# Designing a nanobody against a Bacteroidales pyrophosphokinase

The target was 2-amino-4-hydroxy-6-hydroxymethyldihydropteridine pyrophosphokinase from Bacteroidales.

Target sequence: MAKVYLSLGSNLGDRENYLACARDFIKSRIGSIVKESSVYESEPWGFEAESNFLNQVLKVETSLSPAAIMLEISYIESKLGRERTGKGYSSRTIDIDVLFYDHLILYTPELIVPHKQLHKRNFIIEPLKEIAPDFIHPLFSITVTEIAVTCHDESKVWRYEPVNA

Starting nanobody, numbered sequentially rather than by an antibody scheme: QVQLVESGGGLVQAGGSLRLSCAASGSIAGANNVGWYRQAPGKQREVVATSLIFGLLLYADSVKGRFTISRDNDKNTVDLQMNNLKPEDTADYYCRAVFRRGGPNVDRYWGQGTQVTVSS

In silico complex, binder last:
């Protein structure tokens, strides 16, 4: 069984429901969710959007290969209505990224792990640090906590408080 | 096995500068990262600056723009130039080198530390 960290994001429509549906698809199609971060909220980066992003990181145990995970992610994103409307970042019902696959270093057109933006984005680092503070980045050989302390992303990120809680 | 020895600490007034040096007994050219950490009294040890592979340099937000890490492979040293020092920079400063052994396994080597005191 491989240990995989997935980043989920949503900033369009019923964001909480999209995250919940994505988790259900991951459980049925990819593997067991062994840890979940809190849900975090952040302001859209580089564009105007309908709403702030909600982000969450999951630790998943899977028997799938890296290529098979990417196929399942494409399927899940398609079923949850991901729209491609332009170049660059845009509003999304759901976005699922692979942060780590065990401690592999892969550079293929289909999958790059460790995730290239991981060390540069608070909306990835903060939820990841919550559930994997001591995980060692395979390329940099520093911990997630050390990456978080050195991240200079200006974006504000905070824990999401549901209105009906 | 690598032994690390820090030097260059001391007492300096706020706004002043110090240069810390870390000398290694073995080659650090192959280290995945070499960096400087600090620990103030009553606080946890924290990263200050680290030199990663491919020339990537990372700095804690509190020191960015004021501190510069540099590695000299010929002299087998890693230096930290500290400018515009502030009282909150007062701490024991430690050099660390990390070598990847494979998968999640790493070998970490620490120096003994050197004291920096910044008076107001």
């Amino acid at each position: 069984m491989a240990k995989v960290y997935l980043s989920l994001g949503s900033n369009l429509g019923d964001r909480e429901n999209y995250l919940a549906c994505a988790r259900d698809f991951i459980k049925s199609r990819i593997g067991s969710i062994v840890k979940e971060s809190s849900v975090y909220e952040s302001e859209p980066w580089g564009f105007e959007a309908e709403s702030n992003f909600l982000n969450q990181v999951l630790k998943v145990e899977t028997s799938l290969s890296p290529a098979a995970i990417m196929l399942e992610i494409s399927y899940i994103e398609s079923k949850l209505g991901r729209e491609r409307t332009g170049k660059g970042y845009s509003s999304r019902t759901i976005d699922i990224d692979v942060l780590f696959y065990d401690h592999l270093i892969l550079y293929t057109p289909e999958l790059i792990v460790p995730h290239k933006q991981l060390h540069k984005r608070n909306f990835i680092i903060e939820p990841l640090k919550e559930i994997a503070p001591d995980f060692i980045h395979p390329l940099f050989s520093i911990t997630v906590t050390e990456i978080a302390v050195t991240c200079h992303d200006e974006s504000k990120v905070w824990r999401y408080e549901p209105v009906n809680a | 096995q690598v032994q690390l020895v820090e030097s260059g600490g001391g007492l300096v007034q706020a706004g002043g500068s110090l240069r810390l040096s870390c000398a290694a007994s073995g080659s650090i050219a192959g280290a995945n990262n070499v960096g400087w950490y600090r620990q103030a009294p009553g606080k946890q040890r924290e990263v200050v600056a680290t030199s990663l592979i491919f020339g990537l340099l990372l700095y804690a937000d509190s020191v960015k723009g004021r501190f510069t890490i540099s590695r000299d492979n010929d002299k087998n040293t890693v230096d930290l130039q500290m400018n515009n020092l502030k009282p909150e920079d007062t701490a024991d400063y430690y050099c660390r080198a990390v070598f990847r052994r494979g998968g999640p396994n790493v070998d970490r080597y620490w120096g003994q530390g050197t004291q920096v005191t910044v008076s107001s």

Every structure and binding outcome here came from a prediction, not a measurement.

1. The first change was R108→Y in the nanobody's CDR3, where the arginine only grazed target residues I136 and T143. The variant came out ahead of the starting design in the prediction and became the incumbent, the design to beat. The tyrosine stayed in light contact with I136. Elsewhere, binder N32 gained a hydrogen bond to target S141, while binder N33 lost contact with target I142, so the benefit may have been indirect.

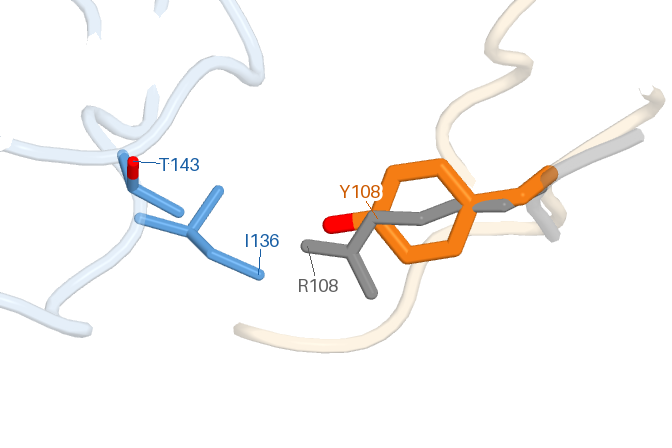
R108→Y beside target I136 and T143, with the old side chain in gray, the new one in orange and target residues in blue. The close-ups each come from a single predicted structure, whose polar contacts are dashed; the text counts only contacts that most of the models share.

2. N32→W replaced a CDR1 asparagine that lay against target S141 and hydrogen-bonded both to it and to the backbone of target L139. Predicted binding was far weaker, and the incumbent stayed. The variant could not be placed on the target with confidence. Tryptophan is much larger than asparagine and cannot reproduce its hydrogen-bonding pattern, which probably made it a poor fit.

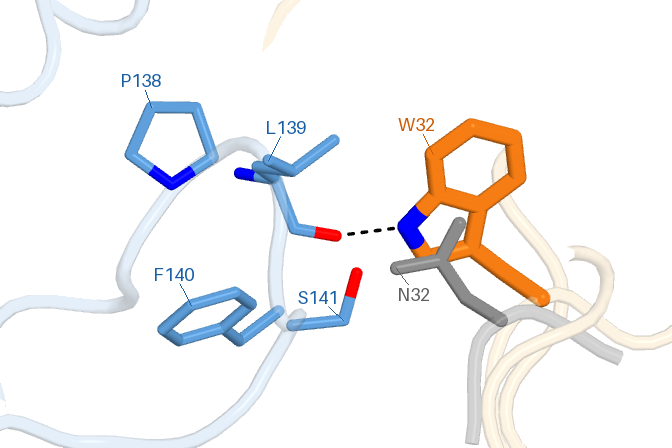
N32→W with target P138, L139, F140 and S141.

3. In CDR3, V98→N put an amide where valine had just brushed target S141. The prediction was essentially unchanged, so valine was retained. The asparagine hydrogen-bonded to the S141 backbone, and binder N33, R100 and V106 picked up contacts, but binder N32 lost its bond to S141. The gains may have been offset by that loss, or by the cost of taking a polar group out of water.

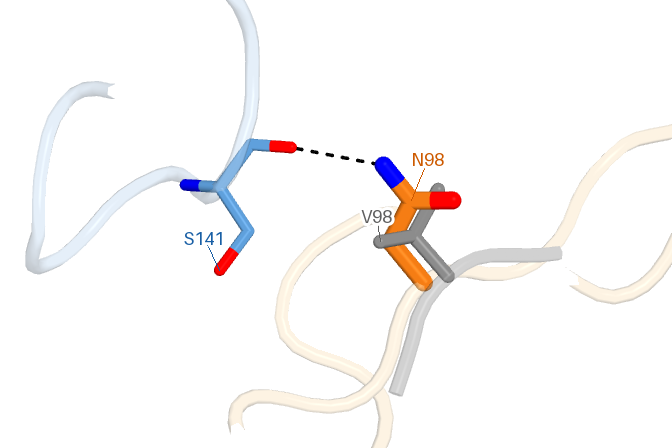
V98→N beside target S141.

4. N32→I tried a branched hydrocarbon in place of the CDR1 asparagine that bonded to target S141 and the L139 backbone. This variant fell far behind the incumbent in the prediction, with no reliable model of the complex. Isoleucine is much closer to asparagine in size than tryptophan is, so bulk alone seemed an unlikely explanation for both results. What both changes removed was the small polar amide.

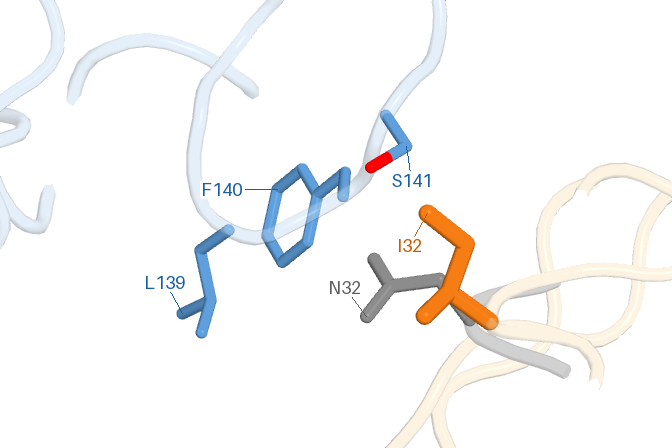
N32→I with target L139, F140 and S141.

5. L56→I moved the branch point of a CDR2 side chain that rested on target F140. The variant came out level in the prediction and was not adopted. Isoleucine met the same aromatic ring, although binder N32 lost its hydrogen bond to target S141. Either hydrocarbon shape appeared able to cover this part of F140.

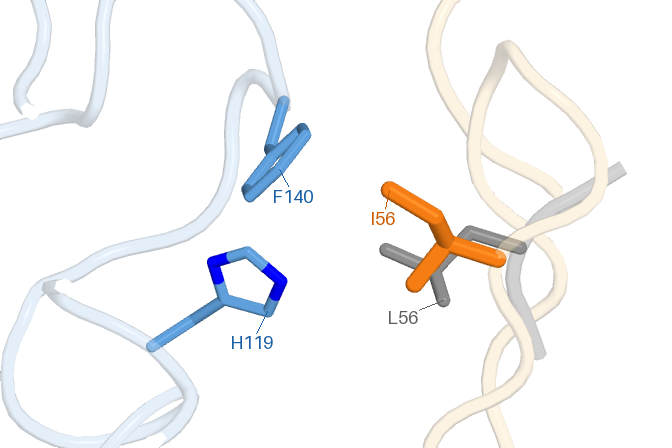
L56→I near target H119 and F140.

6. P104→H exchanged the CDR3 proline lying against target H103 for a histidine. Predicted binding was weaker, so proline stayed. The histidine still lay against H103, and the contacts did not explain the decline. One possibility is that proline's ring, which restricts the backbone, had helped hold the loop in a useful shape.

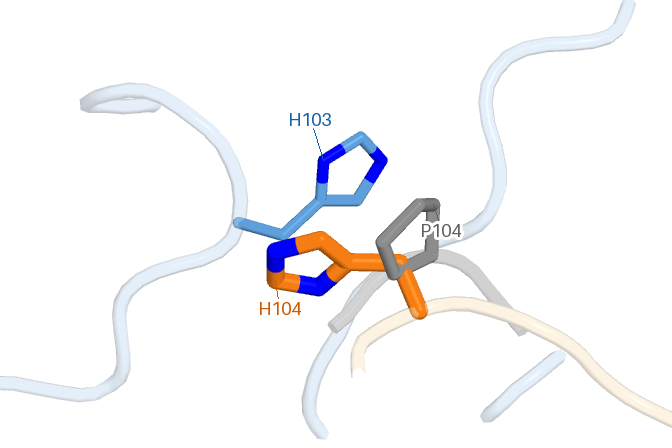
P104→H beside target H103.

7. N33→S shortened a CDR1 residue that hydrogen-bonded to the target backbone at F140 and S141. Predicted binding hardly moved, and the incumbent was kept. Serine lacked those bonds and only skimmed target F140 and I142. Binder N32 and V47 also lost contacts, while binder V98 settled against target S141 and binder R100 bonded to the backbone of target H103. These new interactions may have made up the difference.

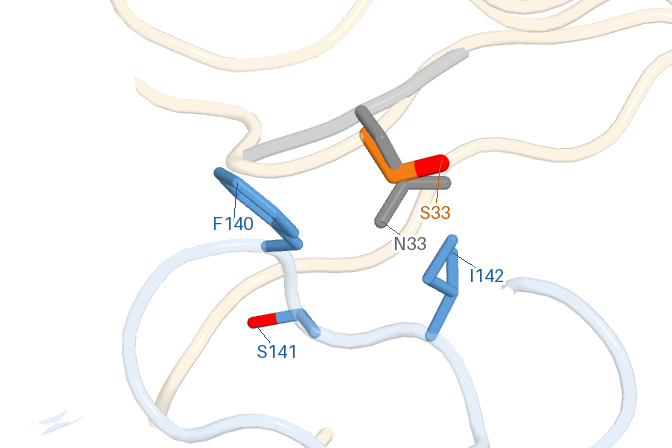
N33→S with target F140, S141 and I142.

8. I53→K introduced a positive charge in CDR2, where isoleucine had leaned on target L139. The prediction showed no real difference, and isoleucine remained. Lysine found no lasting partner on the target, binder N32 lost its bond to target S141, and binder L52 drew away from target I142. The isoleucine contact seemed dispensable, perhaps because neighboring binder F54 also covered L139.

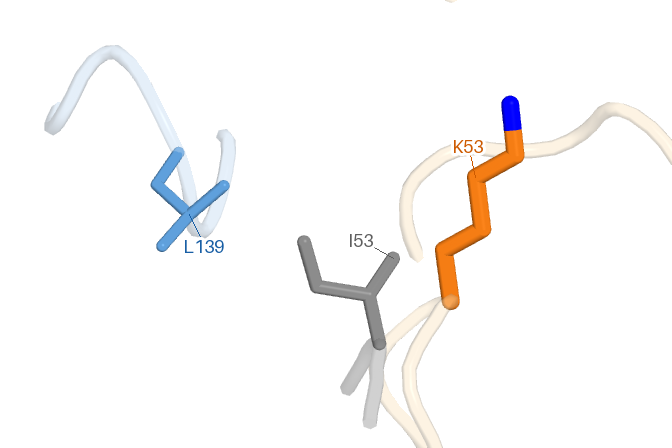
I53→K beside target L139.

9. V106→T swapped a methyl group for a hydroxyl on the CDR3 valine that sat against target I136. In the prediction, the variant came out far behind and was dropped. No dependable bound arrangement emerged. Because valine and threonine have nearly the same shape, polarity was the likely cause: a hydroxyl facing an isoleucine side chain gives up water and gets no hydrogen bond in return.

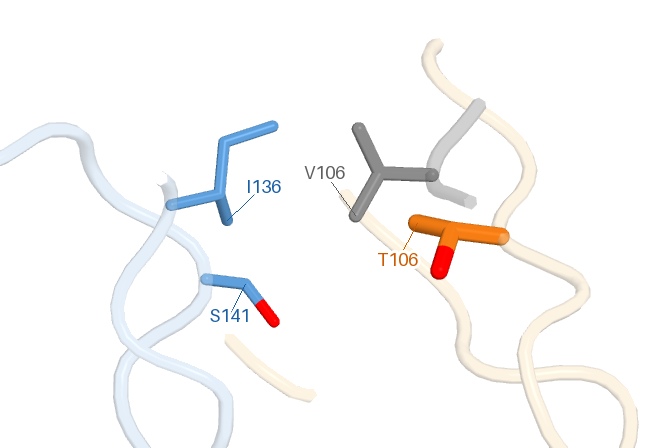
V106→T with target I136 and S141.

10. L58→Q placed a polar amide at the CDR2 position where leucine pressed against target T150. Predicted binding was much weaker than the incumbent's, and the variant's position on the target was too uncertain to read contacts from. Leucine may have supplied a nonpolar fit against the threonine that the more flexible, water-loving glutamine could not match.

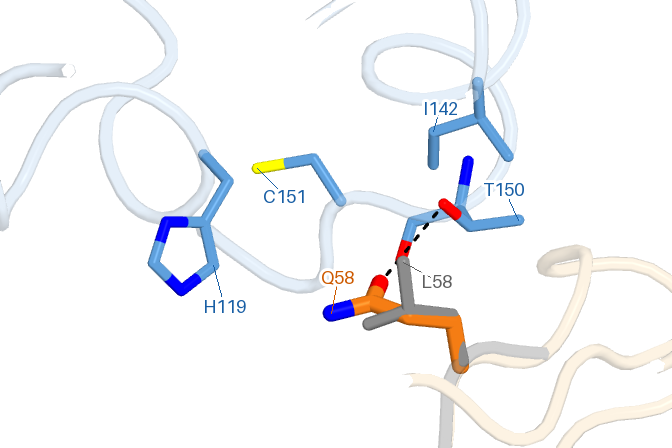
L58→Q among target H119, I142, T150 and C151.

11. R100→M removed the charge from a CDR3 residue that hydrogen-bonded to the backbone of target P138. The prediction put this variant behind, so arginine was kept. Methionine lay against target P138 and S141 but made no such bond. Binder N32 also lost its bond to S141, and binder L52 its contact with target I142. Nonpolar contact was apparently a poor substitute for arginine's hydrogen bond, though the other losses may have contributed.

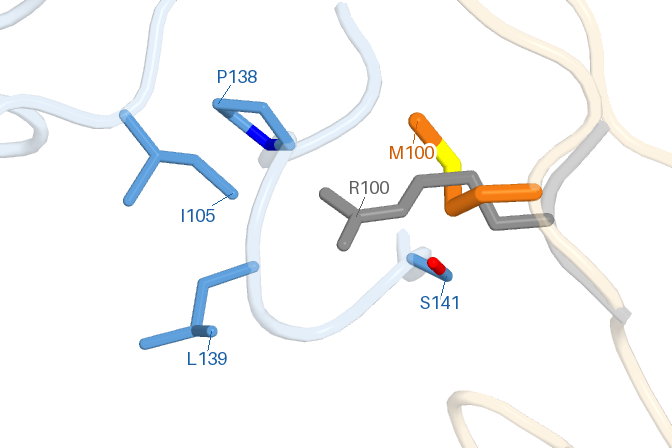
R100→M with target I105, P138, L139 and S141.

12. P104→S put a small polar residue in place of the CDR3 proline that touched target H103. The result was weaker predicted binding, and the incumbent held. Serine preserved the H103 contact, while binder N32 lost its hydrogen bond to target S141. Both histidine and serine had now reached H103 and still fallen short, supporting the idea that proline mattered for the shape of the loop.

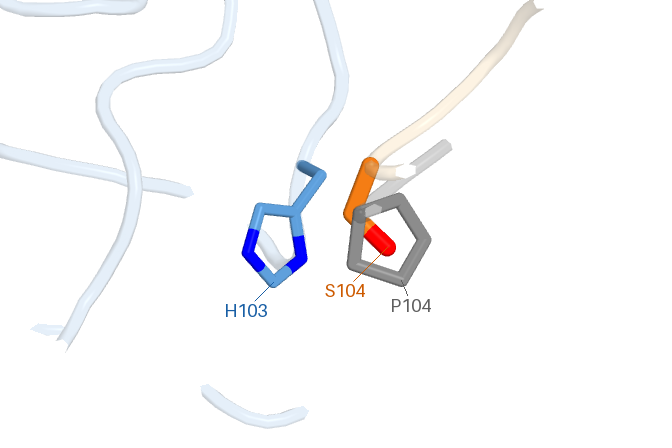
P104→S beside target H103.

13. L52→Y brought an aromatic ring into CDR2, where leucine nestled against target F140 and I142. The variant landed far behind in the prediction and was discarded. It yielded no trustworthy placement on the target. Tyrosine is longer and more rigid than leucine and ends in a hydroxyl, so it may have crowded this hydrophobic patch or buried a polar group there.

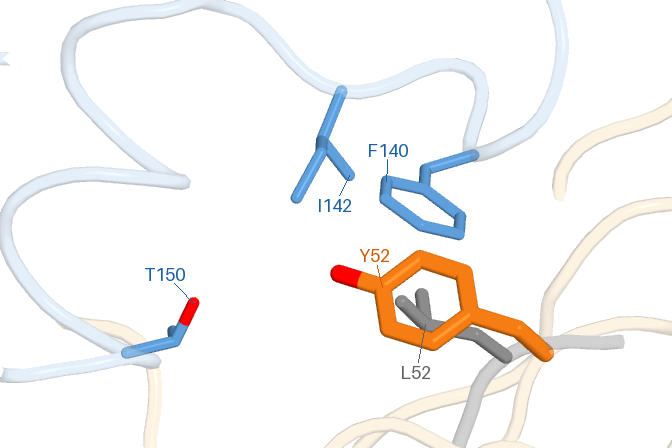
L52→Y with target F140, I142 and T150.

14. V98→G removed the side chain of the CDR3 valine that made only glancing contact with target S141. Predicted binding was far stronger, and this variant, still carrying Y108, became the incumbent. Glycine itself made no consistent contact. However, binder Y108 now hydrogen-bonded to the S141 backbone, binder V106 reached S141, and binder N33 regained target I142, while binder N32 lost its bond to S141. Extra room or backbone freedom probably let CDR3 settle more favorably. Asparagine at this position had produced some of the same contacts without a gain, but not the bond from Y108.

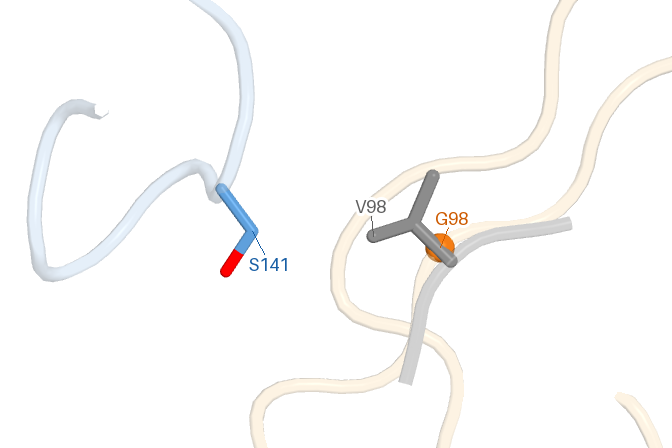
V98→G beside target S141.

15. Y59→D placed an acidic side chain on a CDR2 residue whose backbone hydrogen-bonded to target H152. The variant ran about even with the new incumbent in the prediction and was not carried forward. Aspartate kept the backbone bond and added a side-chain bond to H152, while binder L52 lost contact with target I142. The two effects may have canceled, or the new bond may have offered little over bonding to water.

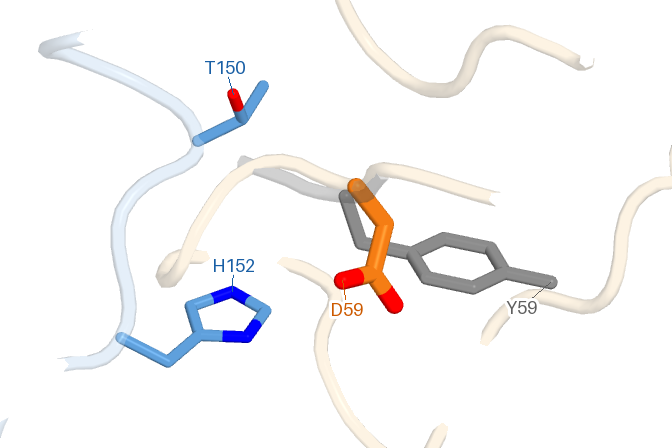
Y59→D with target T150 and H152.

The best design overall combined R108→Y and V98→G. It came out far ahead of the starting nanobody in the prediction, with moderate confidence in its modelled interface.

Final sequence: QVQLVESGGGLVQAGGSLRLSCAASGSIAGANNVGWYRQAPGKQREVVATSLIFGLLLYADSVKGRFTISRDNDKNTVDLQMNNLKPEDTADYYCRAGFRRGGPNVDYYWGQGTQVTVSS

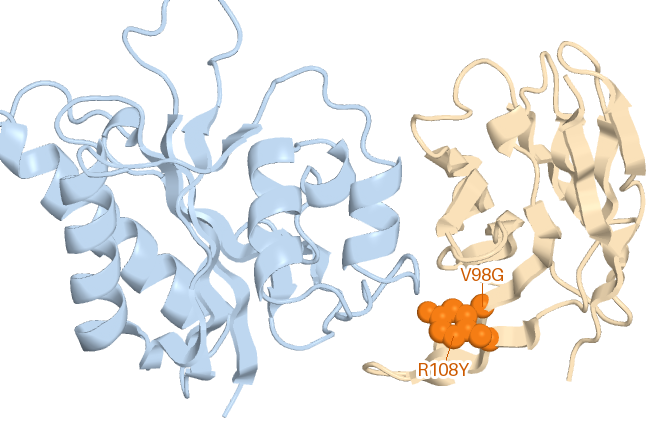
The final complex, with the target in pale blue, the nanobody in pale orange and the side chains that differ from the start as orange spheres.

The predictions favored a binder that met the target's I136 to I142 loop with nonpolar side chains for its hydrophobic residues and hydrogen bonds for its backbone. Binder L52, F54 and L56 covered the patch formed by target L139, F140 and I142, and binder V106 covered target I136. Binder N32, N33, R100 and Y108 supplied the bonds to the backbone. Beyond that loop, binder L58 met target T150 and binder P104 met target H103. Binder Y37 and R96 held target E146 through a hydrogen bond and a salt bridge, and binder V47 and K64 touched target V149 and H152 respectively, although these framework and CDR3 residues, like F54, were never varied.

On the binder, the clearest predicted preferences were for a small amide at 32, aliphatic side chains at 52, 58 and 106, arginine at 100, proline at 104, glycine at 98 and tyrosine at 108. Positions 33, 53, 56 and 59 tolerated the replacement tried at each. The predictions argued against hydrophobic replacements at 32 or 100, polar groups at 58 or 106, a large aromatic at 52 and the loss of proline at 104. Both gains came from CDR3 positions that had scarcely reached the target, suggesting that this site favored keeping the close contacts and adjusting the residues around them.